# Fitting a nanobody to a bacterial toxin

The starting design was a 124-residue nanobody, modelled with its three binding loops against the helices and a neighboring strand of a toxin from a Gammaproteobacteria bacterium. Every structure here, and every verdict on whether binding rose, fell or held, came from computation rather than measurement.

The target, possibly one domain of the toxin: MKGDGGGDQGDGKGESRSVKWRITVPARRDLAGIWPYTQLRWNAGQADRYLDLLTARIVWLAGNKNLWIVRDDIRDGLFCYGEGRHRIFFTETSGVLTVVRVLHERMDIKRYVK

The starting binder: QVQLVESGGGLVQAGGSLTLSCVASGRTSSLRGMGWFRQAPGKEREFVAAIRRSDGSTNYADSVKGRFTISRDDAKNTVYLQMNSLKPEETAVYYCAAVEVVIGAFSEDEVDYWGQGTQVTVSS

Predicted complex (target, then binder):
């Protein structure tokens, strides 16, 4: 069984609001790079907490579609959500939330998101 | 840049116990989680258990919960899988897995490093 990284709680109470999630290779590289960057600037404990916060937010977004912020101005079908000093960029297709990038708030968004 | 080596596999009778070990070497400080997957003949590889480095929290597949225990020894860069009350359908190659980012449940698609696997055979 392949873990899909989300709480998929289909129920009989009506339309499910949870979607599955996945992370693209570029987004995963973005996330992996945040830990050593944060460790060098502060410490390992803060890096652990911050990375845990970012990754928990991704899982949380899959259960909270009503809070997604539309960024069609950058790319059709793009959403974002800010956490700490980073913005999580993602798309949704057929019930799957796909994280495409996780960029520092000061980066030129249009340069790094198609 | 990270190598994972499993050991402890073998033949065991149904109802028996076995402990698997996975030793990580190389740039292990970048690892945020380690775990186990297994692949039975003719089936897809499936998640078994994982342990998060930051707080030691664990996650298990429903099929093994209560019977398997994952643990770690940071000094040895080693993760263990204690398997109790083994069933014949748990015959599989068991793979150690490691990730540089842990996101929710430990997903196969996000595994950065795999071991070569160790065979576990549970006879009826």
């Amino acid at each position: 069984m392949k873990g899909d990284g989300g709480g998929d709680q289909g129920d009989g109470k009506g339309e499910s609001r949870s979607v599955k999630w996945r992370i693209t290779v570029p987004a995963r590289r973005d996330l992996a790079g945040i830990w050593p960057y944060t460790q060098l600037r502060w410490n390992a404990g803060q890096a652990d907490r911050y990375l845990d916060l970012l990754t928990a937010r991704i899982v949380w977004l899959a259960g909270n579609k009503n809070l997604w912020i539309v960024r069609d101005d950058i790319r059709d079908g793009l959403f974002c959500y800010g956490e700490g000093r980073h913005r999580i960029f993602f798309t949704e297709t057929s019930g799957v939330l796909t994280v495409v990038r996780v960029l520092h708030e000061r980066m030129d968004i249009k340069r790094y998101v198609k | 840049q990270v190598q994972l080596v499993e050991s402890g596999g073998g033949l065991v009778q149904a109802g028996g116990s076995l402990t698997l070990s996975c030793v990580a070497s190389g740039r292990t400080s970048s690892l945020r989680g380690m775990g186990w997957f297994r692949q039975a003949p003719g089936k897809e590889r499936e998640f078994v258990a994982a342990i998060r480095r930051s707080d030691g929290s664990t996650n298990y597949a429903d099929s093994v919960k209560g019977r398997f225990t994952i643990s770690r020894d940071d000094a040895k860069n080693t993760v263990y899988l204690q398997m109790n009350s083994l069933k014949p359908e748990e015959t599989a190659v068991y793979y150690c897995a490691a990730v540089e980012v842990v996101i929710g449940a430990f997903s196969e698609d996000e595994v950065d490093y795999w071991g070569q696997g160790t065979q576990v055979t549970v006879s009826s």

Numbering runs sequentially along each chain and follows no antibody scheme. In the binder's CDR1, Arg32 lay against target Trp35 and Leu51 and formed a salt bridge with Asp48. In CDR2, Arg52 paired with target Asp52, while Ser54 hydrogen-bonded to that aspartate and rested on Asp48.

CDR3 supplied the rest. Its Val101 met target Leu31 and Ala32, its Ile103 met target Trp21, Ile23 and Thr55, and backbone hydrogen bonds linked Val101 and Val102 to target Arg28 and Thr55, respectively. Binder Glu110 and Asp112 both formed salt bridges with that arginine.

A script chose the substitutions, and each candidate was built on and compared with the baseline, the best design so far.

## 1. Arg52Ile + Glu110Asp

Under Arg52Ile + Glu110Asp, predicted binding was essentially unaffected. Isoleucine gave up the salt bridge to target Asp52, while the shorter Asp110 kept target Arg28 but lost Trp21. The binder shifted, and its Arg32 picked up Asp52 as its Arg53 reached target Trp35, which may have compensated. The starting design remained the baseline.

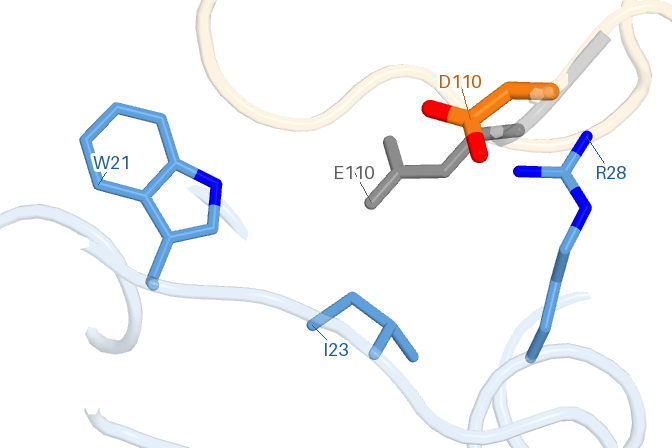
Glu110Asp, with the old side chain in gray, the new one in orange, and target Trp21, Ile23 and Arg28 in blue. Only one of the repeated predictions is pictured each time, with dashes for its possible hydrogen bonds; the text goes by what most predictions agree on, which may be fewer bonds.

## 2. Ser107Arg + Glu110Asp

With Ser107Arg + Glu110Asp in place, the candidate was predicted to outperform the baseline as a binder. Ser107 had lacked a steady partner, whereas the long arginine lay against target Trp21 and hydrogen-bonded to its backbone. Asp110 only grazed target Trp21 and Arg28, losing the glutamate's salt bridge. The new hold on the strand may have outweighed that loss, though neither change was tested alone here. Both were carried forward.

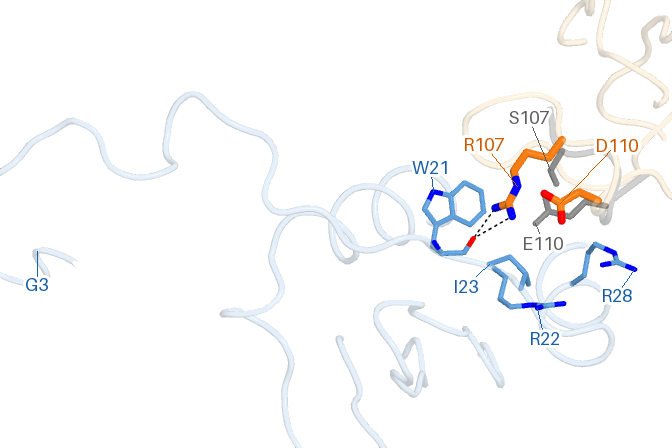
Ser107Arg and Glu110Asp with target Trp21, Arg22, Ile23 and Arg28.

## 3. Val102Pro

Computed affinity following Val102Pro turned out higher. The contacts did not explain why: the backbone hydrogen bond to target Thr55 disappeared, binder Arg32 let go of target Asp48 and Leu51, and the shifted pose put binder Asp55 near the similarly charged target Asp52. Proline restricts the backbone, so it may have held CDR3 in a useful shape. It joined the baseline.

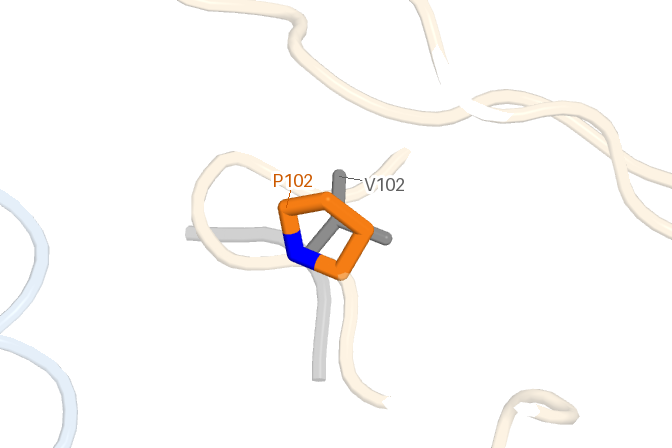
Val102Pro, with no target residue near enough to be drawn.

## 4. Ile103Thr + Arg107Glu

Ile103Thr + Arg107Glu was evaluated for its effect on binding, and the prediction was strongly unfavorable. In the baseline, Ile103 nestled among target Trp21, Ile23, Thr55 and Val59, and Arg107 bonded to the Trp21 backbone. The candidate could not be placed reliably and was dropped. Plausibly, threonine was too small and polar for that greasy patch, and glutamate could not replace arginine as a hydrogen-bond donor.

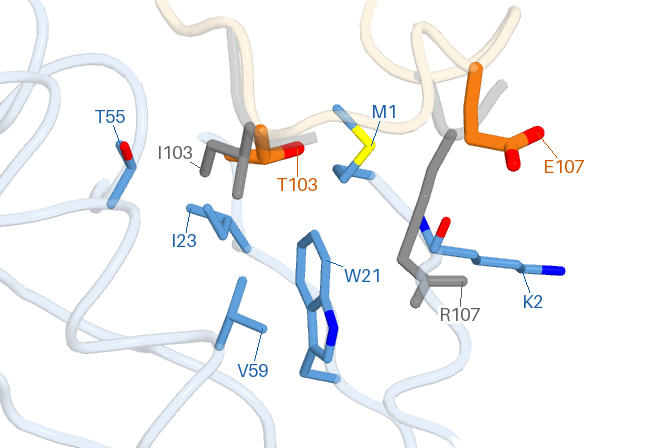
Ile103Thr and Arg107Glu with target Trp21, Ile23, Thr55 and Val59.

## 5. Arg52Tyr + Gly104Leu

Under Arg52Tyr + Gly104Leu, modelled binding was far worse, and the baseline stood. No dependable pose emerged. Tyrosine removed the charge that had paired with target Asp52, although candidate 1 had tolerated such a loss. Gly104 had made no steady contact, but leucine might have crowded the loop or restricted its turn.

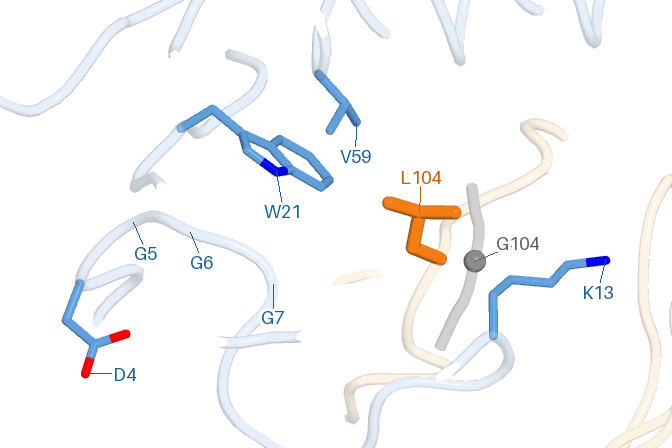
Gly104Leu with target Asp4, Lys13, Trp21 and Val59.

## 6. Arg53Ser + Asp112Ser

Set against Arg53Ser + Asp112Ser, the baseline was expected to be much the better binder, and it stayed. Arg53 had only brushed target Trp35, while Asp112 had formed a salt bridge with target Arg28. Neither serine found a steady partner in the altered pose. The lost charge pair is a plausible cause, but a role for Arg53 could not be excluded.

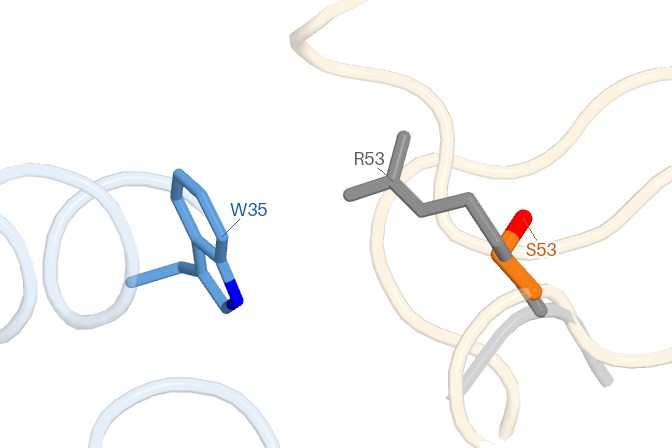
Arg53Ser with target Trp35.

## 7. Ser29Ala

Predicted affinity following Ser29Ala came out about the same. This CDR1 serine had no stable contact, and alanine only skimmed target Trp35 after the pose moved. Removing the hydroxyl apparently mattered little at this edge of the interface, and the substitution was not kept.

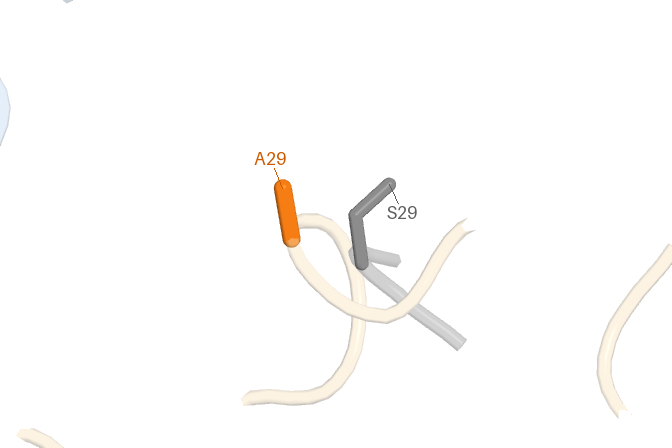
Ser29Ala, with no target residue within drawing range.

## 8. Asp110Glu

Asp110Glu was assessed for binding, and the computed call was strongly unfavorable. In this baseline, Asp110 formed a salt bridge with target Arg28. The restored glutamate touched that arginine and made a backbone hydrogen bond, but the salt bridge vanished and the binder moved. Since glutamate had made that bridge in the starting design, the preferred length probably depended on the surrounding loop. Aspartate stayed.

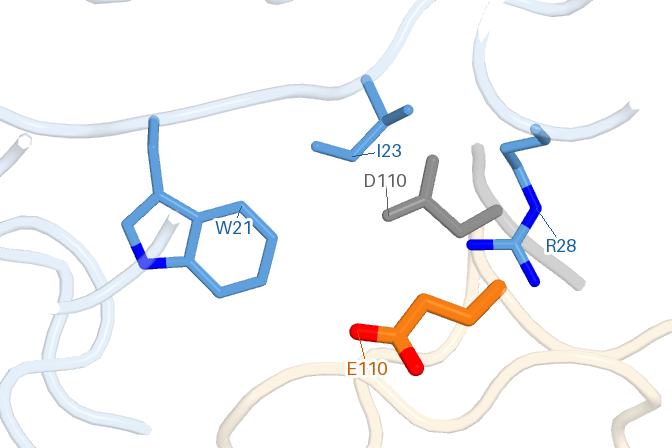
Asp110Glu with target Trp21, Ile23 and Arg28.

## 9. Asp55Glu + Ile103Leu

Under Asp55Glu + Ile103Leu, binding was predicted to be far weaker. In the shifted pose, binder Glu55 escaped the like charge of target Asp52 but scarcely reached Arg49. Leu103 kept target Trp21, Ile23 and Thr55 and lost Val59. Leucine branches farther from the backbone than isoleucine and may have fitted the patch less well, though either change could have been responsible. Both were discarded.

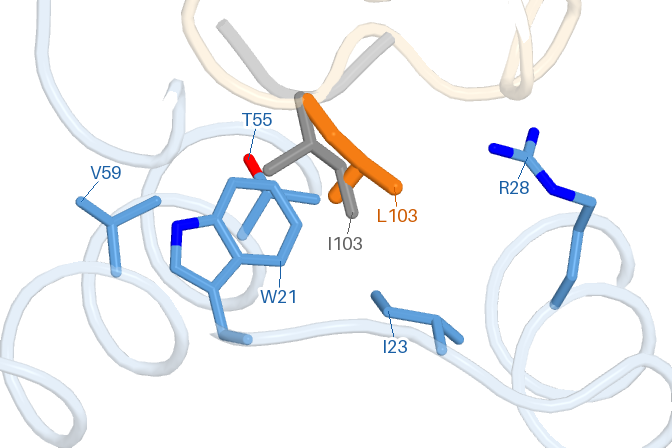
Ile103Leu with target Trp21, Ile23, Thr55 and Val59.

## 10. Asp55Tyr

Compared with Asp55Tyr, the baseline remained by far the better predicted binder. Tyrosine removed the negative charge near target Asp52, leaned on target Arg49 and hydrogen-bonded to it. Those apparent gains leave the result unexplained, a reminder that extra contacts need not improve a design. Asp55 was retained.

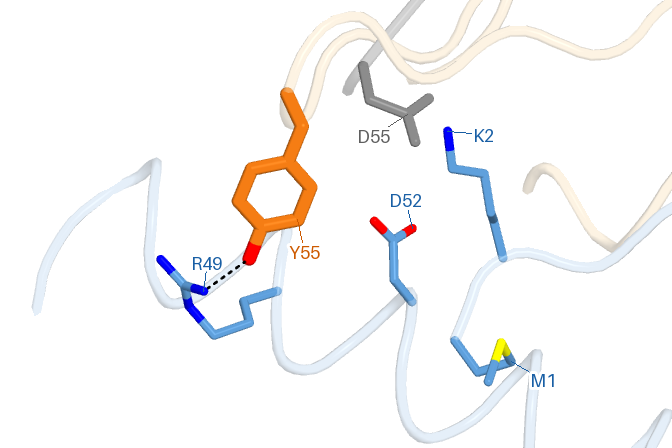
Asp55Tyr with target Arg49 and Asp52.

## 11. Arg32Lys + Val101Met

Modelled affinity following Arg32Lys + Val101Met turned out much lower. Arg32 had rested on target Trp35, and Val101 on target Arg28, Leu31 and Ala32. The candidate had no trustworthy pose and was set aside. Lysine lacks arginine's flat guanidinium group, which suits aromatic rings, and methionine may have been too long for valine's seat on the helix.

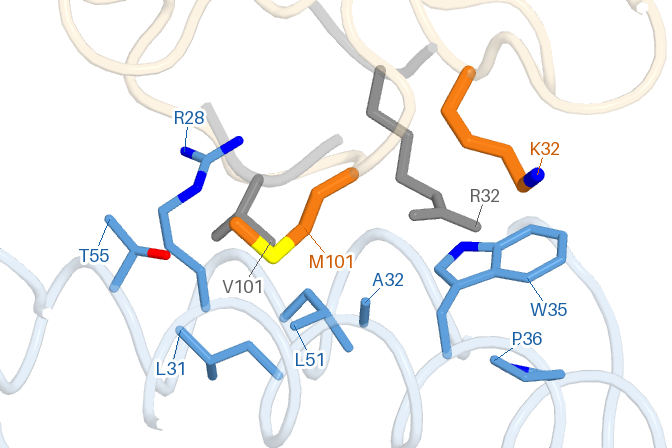
Arg32Lys and Val101Met with target Arg28, Leu31, Ala32 and Trp35.

## 12. Arg32Lys + Pro102Ile

When Arg32Lys + Pro102Ile was evaluated, the binding prediction was sharply unfavorable. Lys32 kept target Trp35 and added Leu51, while Ile102 restored the backbone hydrogen bond to target Thr55 in a shifted pose, so the contacts offered no clear cause. Losing proline's stiffness would fit candidate 3, but lysine could also have contributed. Neither was adopted.

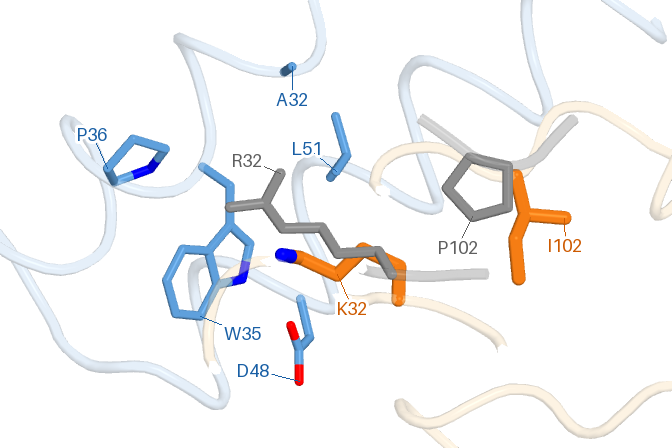
Arg32Lys and Pro102Ile with target Trp35, Asp48 and Leu51.

## 13. Arg32Glu + Asp109Leu

Under Arg32Glu + Asp109Leu, computed binding was far worse, leaving the baseline unchanged. The model gave no reliable placement. Glutamate replaced the arginine lying on target Trp35 and may have been repelled by the target's nearby Asp48. Asp109 had no steady target contact, though leucine could have disturbed its loop.

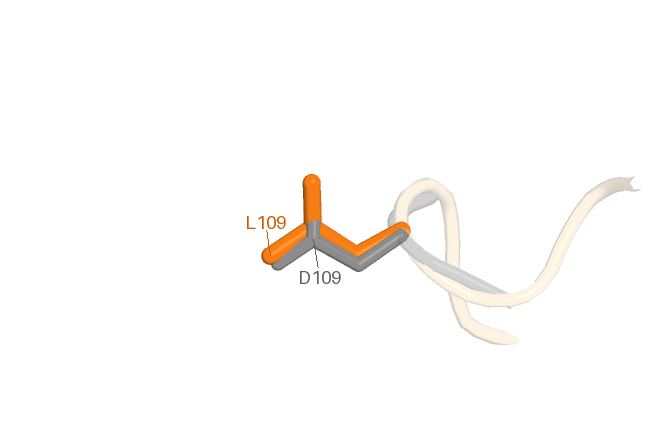
Asp109Leu, with the candidate overlaid on the baseline's pose and no target residue close enough to draw.

## 14. Ala105Leu + Asp112Gly

Had Ala105Leu + Asp112Gly gone ahead, it would have displaced a far better predicted binder, so the baseline stayed. Leu105 merely traded glancing contact with target Gly6 and Gly7 for Met1. Gly112 lost the salt bridge to target Arg28, although binder Arg32 regained target Asp48 and Leu51 as the pose moved. As in candidate 6, the result implicated Asp112 without isolating it.

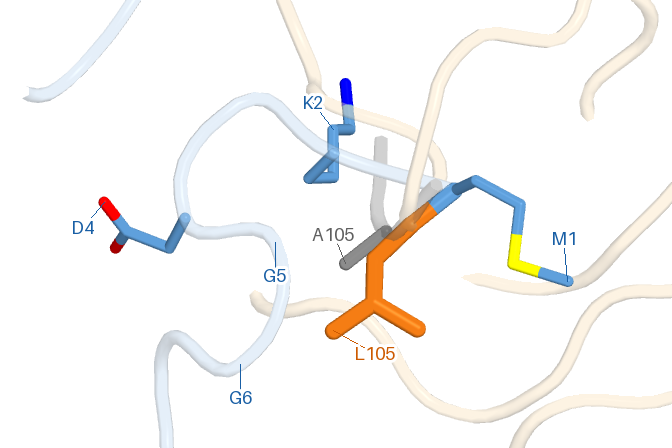
Ala105Leu with target Met1, Lys2, Asp4 and Gly6.

## 15. Asp55Tyr + Asp109Ala

Expected affinity following Asp55Tyr + Asp109Ala was much lower, and the pair was dropped. The binder shifted, with Tyr55 against target Arg49, while binder position 109 had no steady partner before or after. Tyrosine alone had already caused a large setback, so it may have been sufficient here.

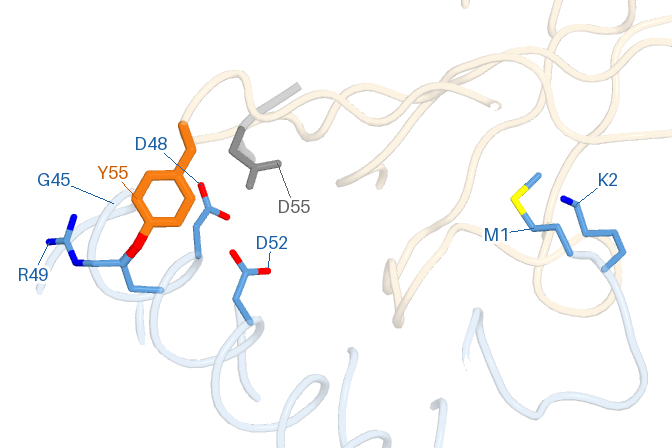
Asp55Tyr with target Gly45, Asp48, Arg49 and Asp52.

## 16. Ser54Gly + Asp110Asn

Ser54Gly + Asp110Asn was examined for its effect on binding, and the modelled verdict was strongly unfavorable. Glycine lacked the hydroxyl to bond with target Asp52 and hardly met Asp48. Neutral asparagine could not maintain the salt bridge to target Arg28, and the pose changed. Losing polar anchors in separate loops probably explains the result, though their shares are unknown. Neither change was kept.

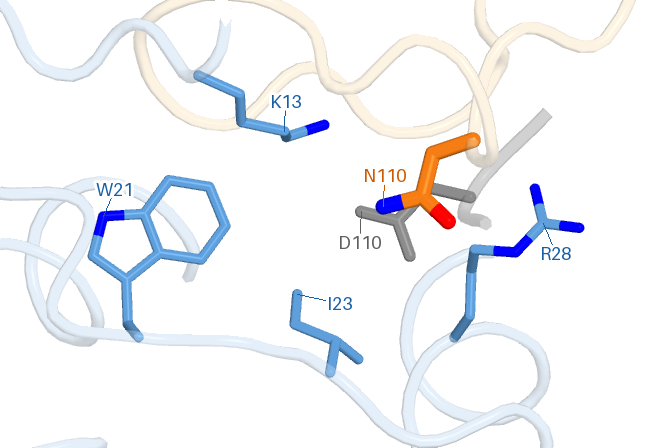
Asp110Asn with target Trp21, Ile23 and Arg28.

## 17. Glu100Lys + Asp109Glu

Under Glu100Lys + Asp109Glu, predicted binding was better. Glu100 had only grazed target Ala32 and Leu51, whereas lysine settled against that alanine. Binder position 109 still had no steady contact. In the adjusted pose, binder Ser30 reached target Trp35 and binder Arg32 recovered its salt bridge with target Asp48. The benefit may have come from this broader reseating, and both substitutions entered the baseline.

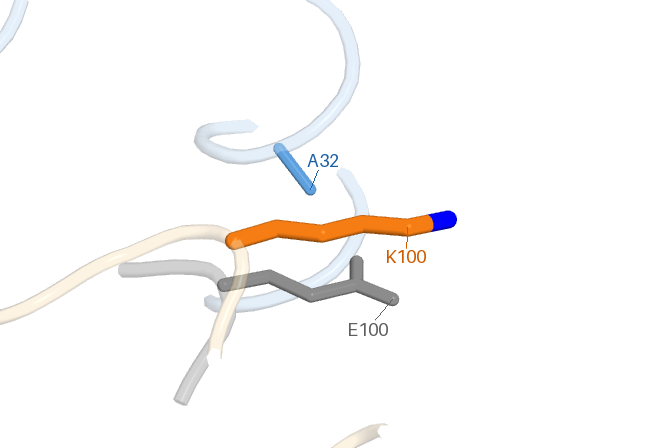
Glu100Lys with target Ala32.

## 18. Ala105Ser

With Ala105Ser, the candidate was predicted to roughly match the baseline as a binder. Neither side chain made steady contact with the target, so the added hydroxyl apparently had little to offer. Alanine stayed.

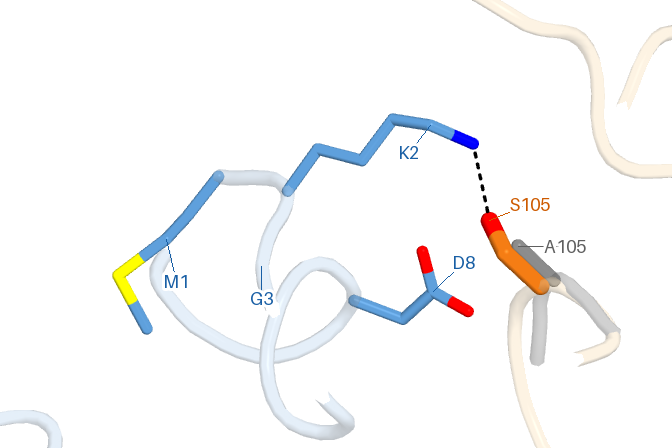
Ala105Ser with target Met1, Lys2, Gly3 and Asp8.

## What this target wants from a binder

Candidate 17 was the best design overall, carrying Glu100Lys + Val102Pro + Ser107Arg + Asp109Glu + Glu110Asp. It was predicted to bind far better than the start, with a confidently modelled interface.

Its sequence: QVQLVESGGGLVQAGGSLTLSCVASGRTSSLRGMGWFRQAPGKEREFVAAIRRSDGSTNYADSVKGRFTISRDDAKNTVYLQMNSLKPEETAVYYCAAVKVPIGAFREEDVDYWGQGTQVTVSS

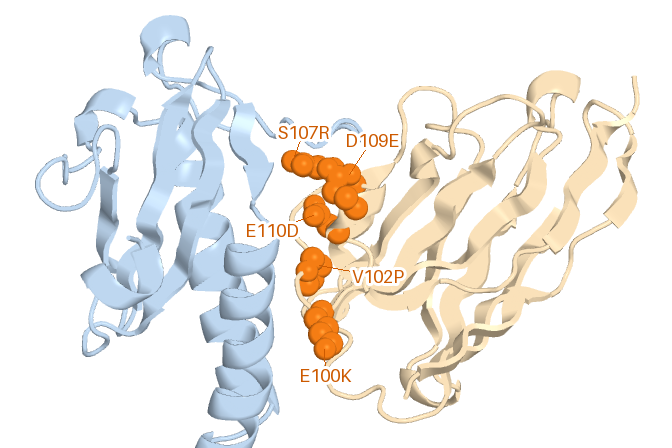
The final complex, with the target in pale blue, the binder in pale orange and side chains that differ from the start as orange spheres.

The predictions favor a hydrophobic center in CDR3: compact Val101 against target Leu31 and Ala32, and Ile103 against target Trp21, Ile23, Thr55, Ile58 and Val59. Between them they favor Pro102, the only substitution that helped when tried alone, perhaps by stiffening the loop.

Around that center, they favor complementary charges and hydrogen bonds. A short acid at binder position 110 suits target Arg28, while binder Arg32, Arg52 and Ser54 suit the target's acidic Asp48 and Asp52. Binder Ser29, Ser30 and Arg32 cover target Trp35. The binder's long, basic Lys100 and Arg107 each arrived in a successful pair, so their individual value is uncertain, and Arg107 ended near the like charge of target Arg22.

The predictions most clearly disfavor tyrosine at binder position 55 and, in the remodelled loop, glutamate at 110. Paired substitutions also argue, less directly, against replacing binder Arg32, Val101 or Ile103, enlarging Gly104, or removing the acid at 112, even though its salt bridge was absent from the final interface.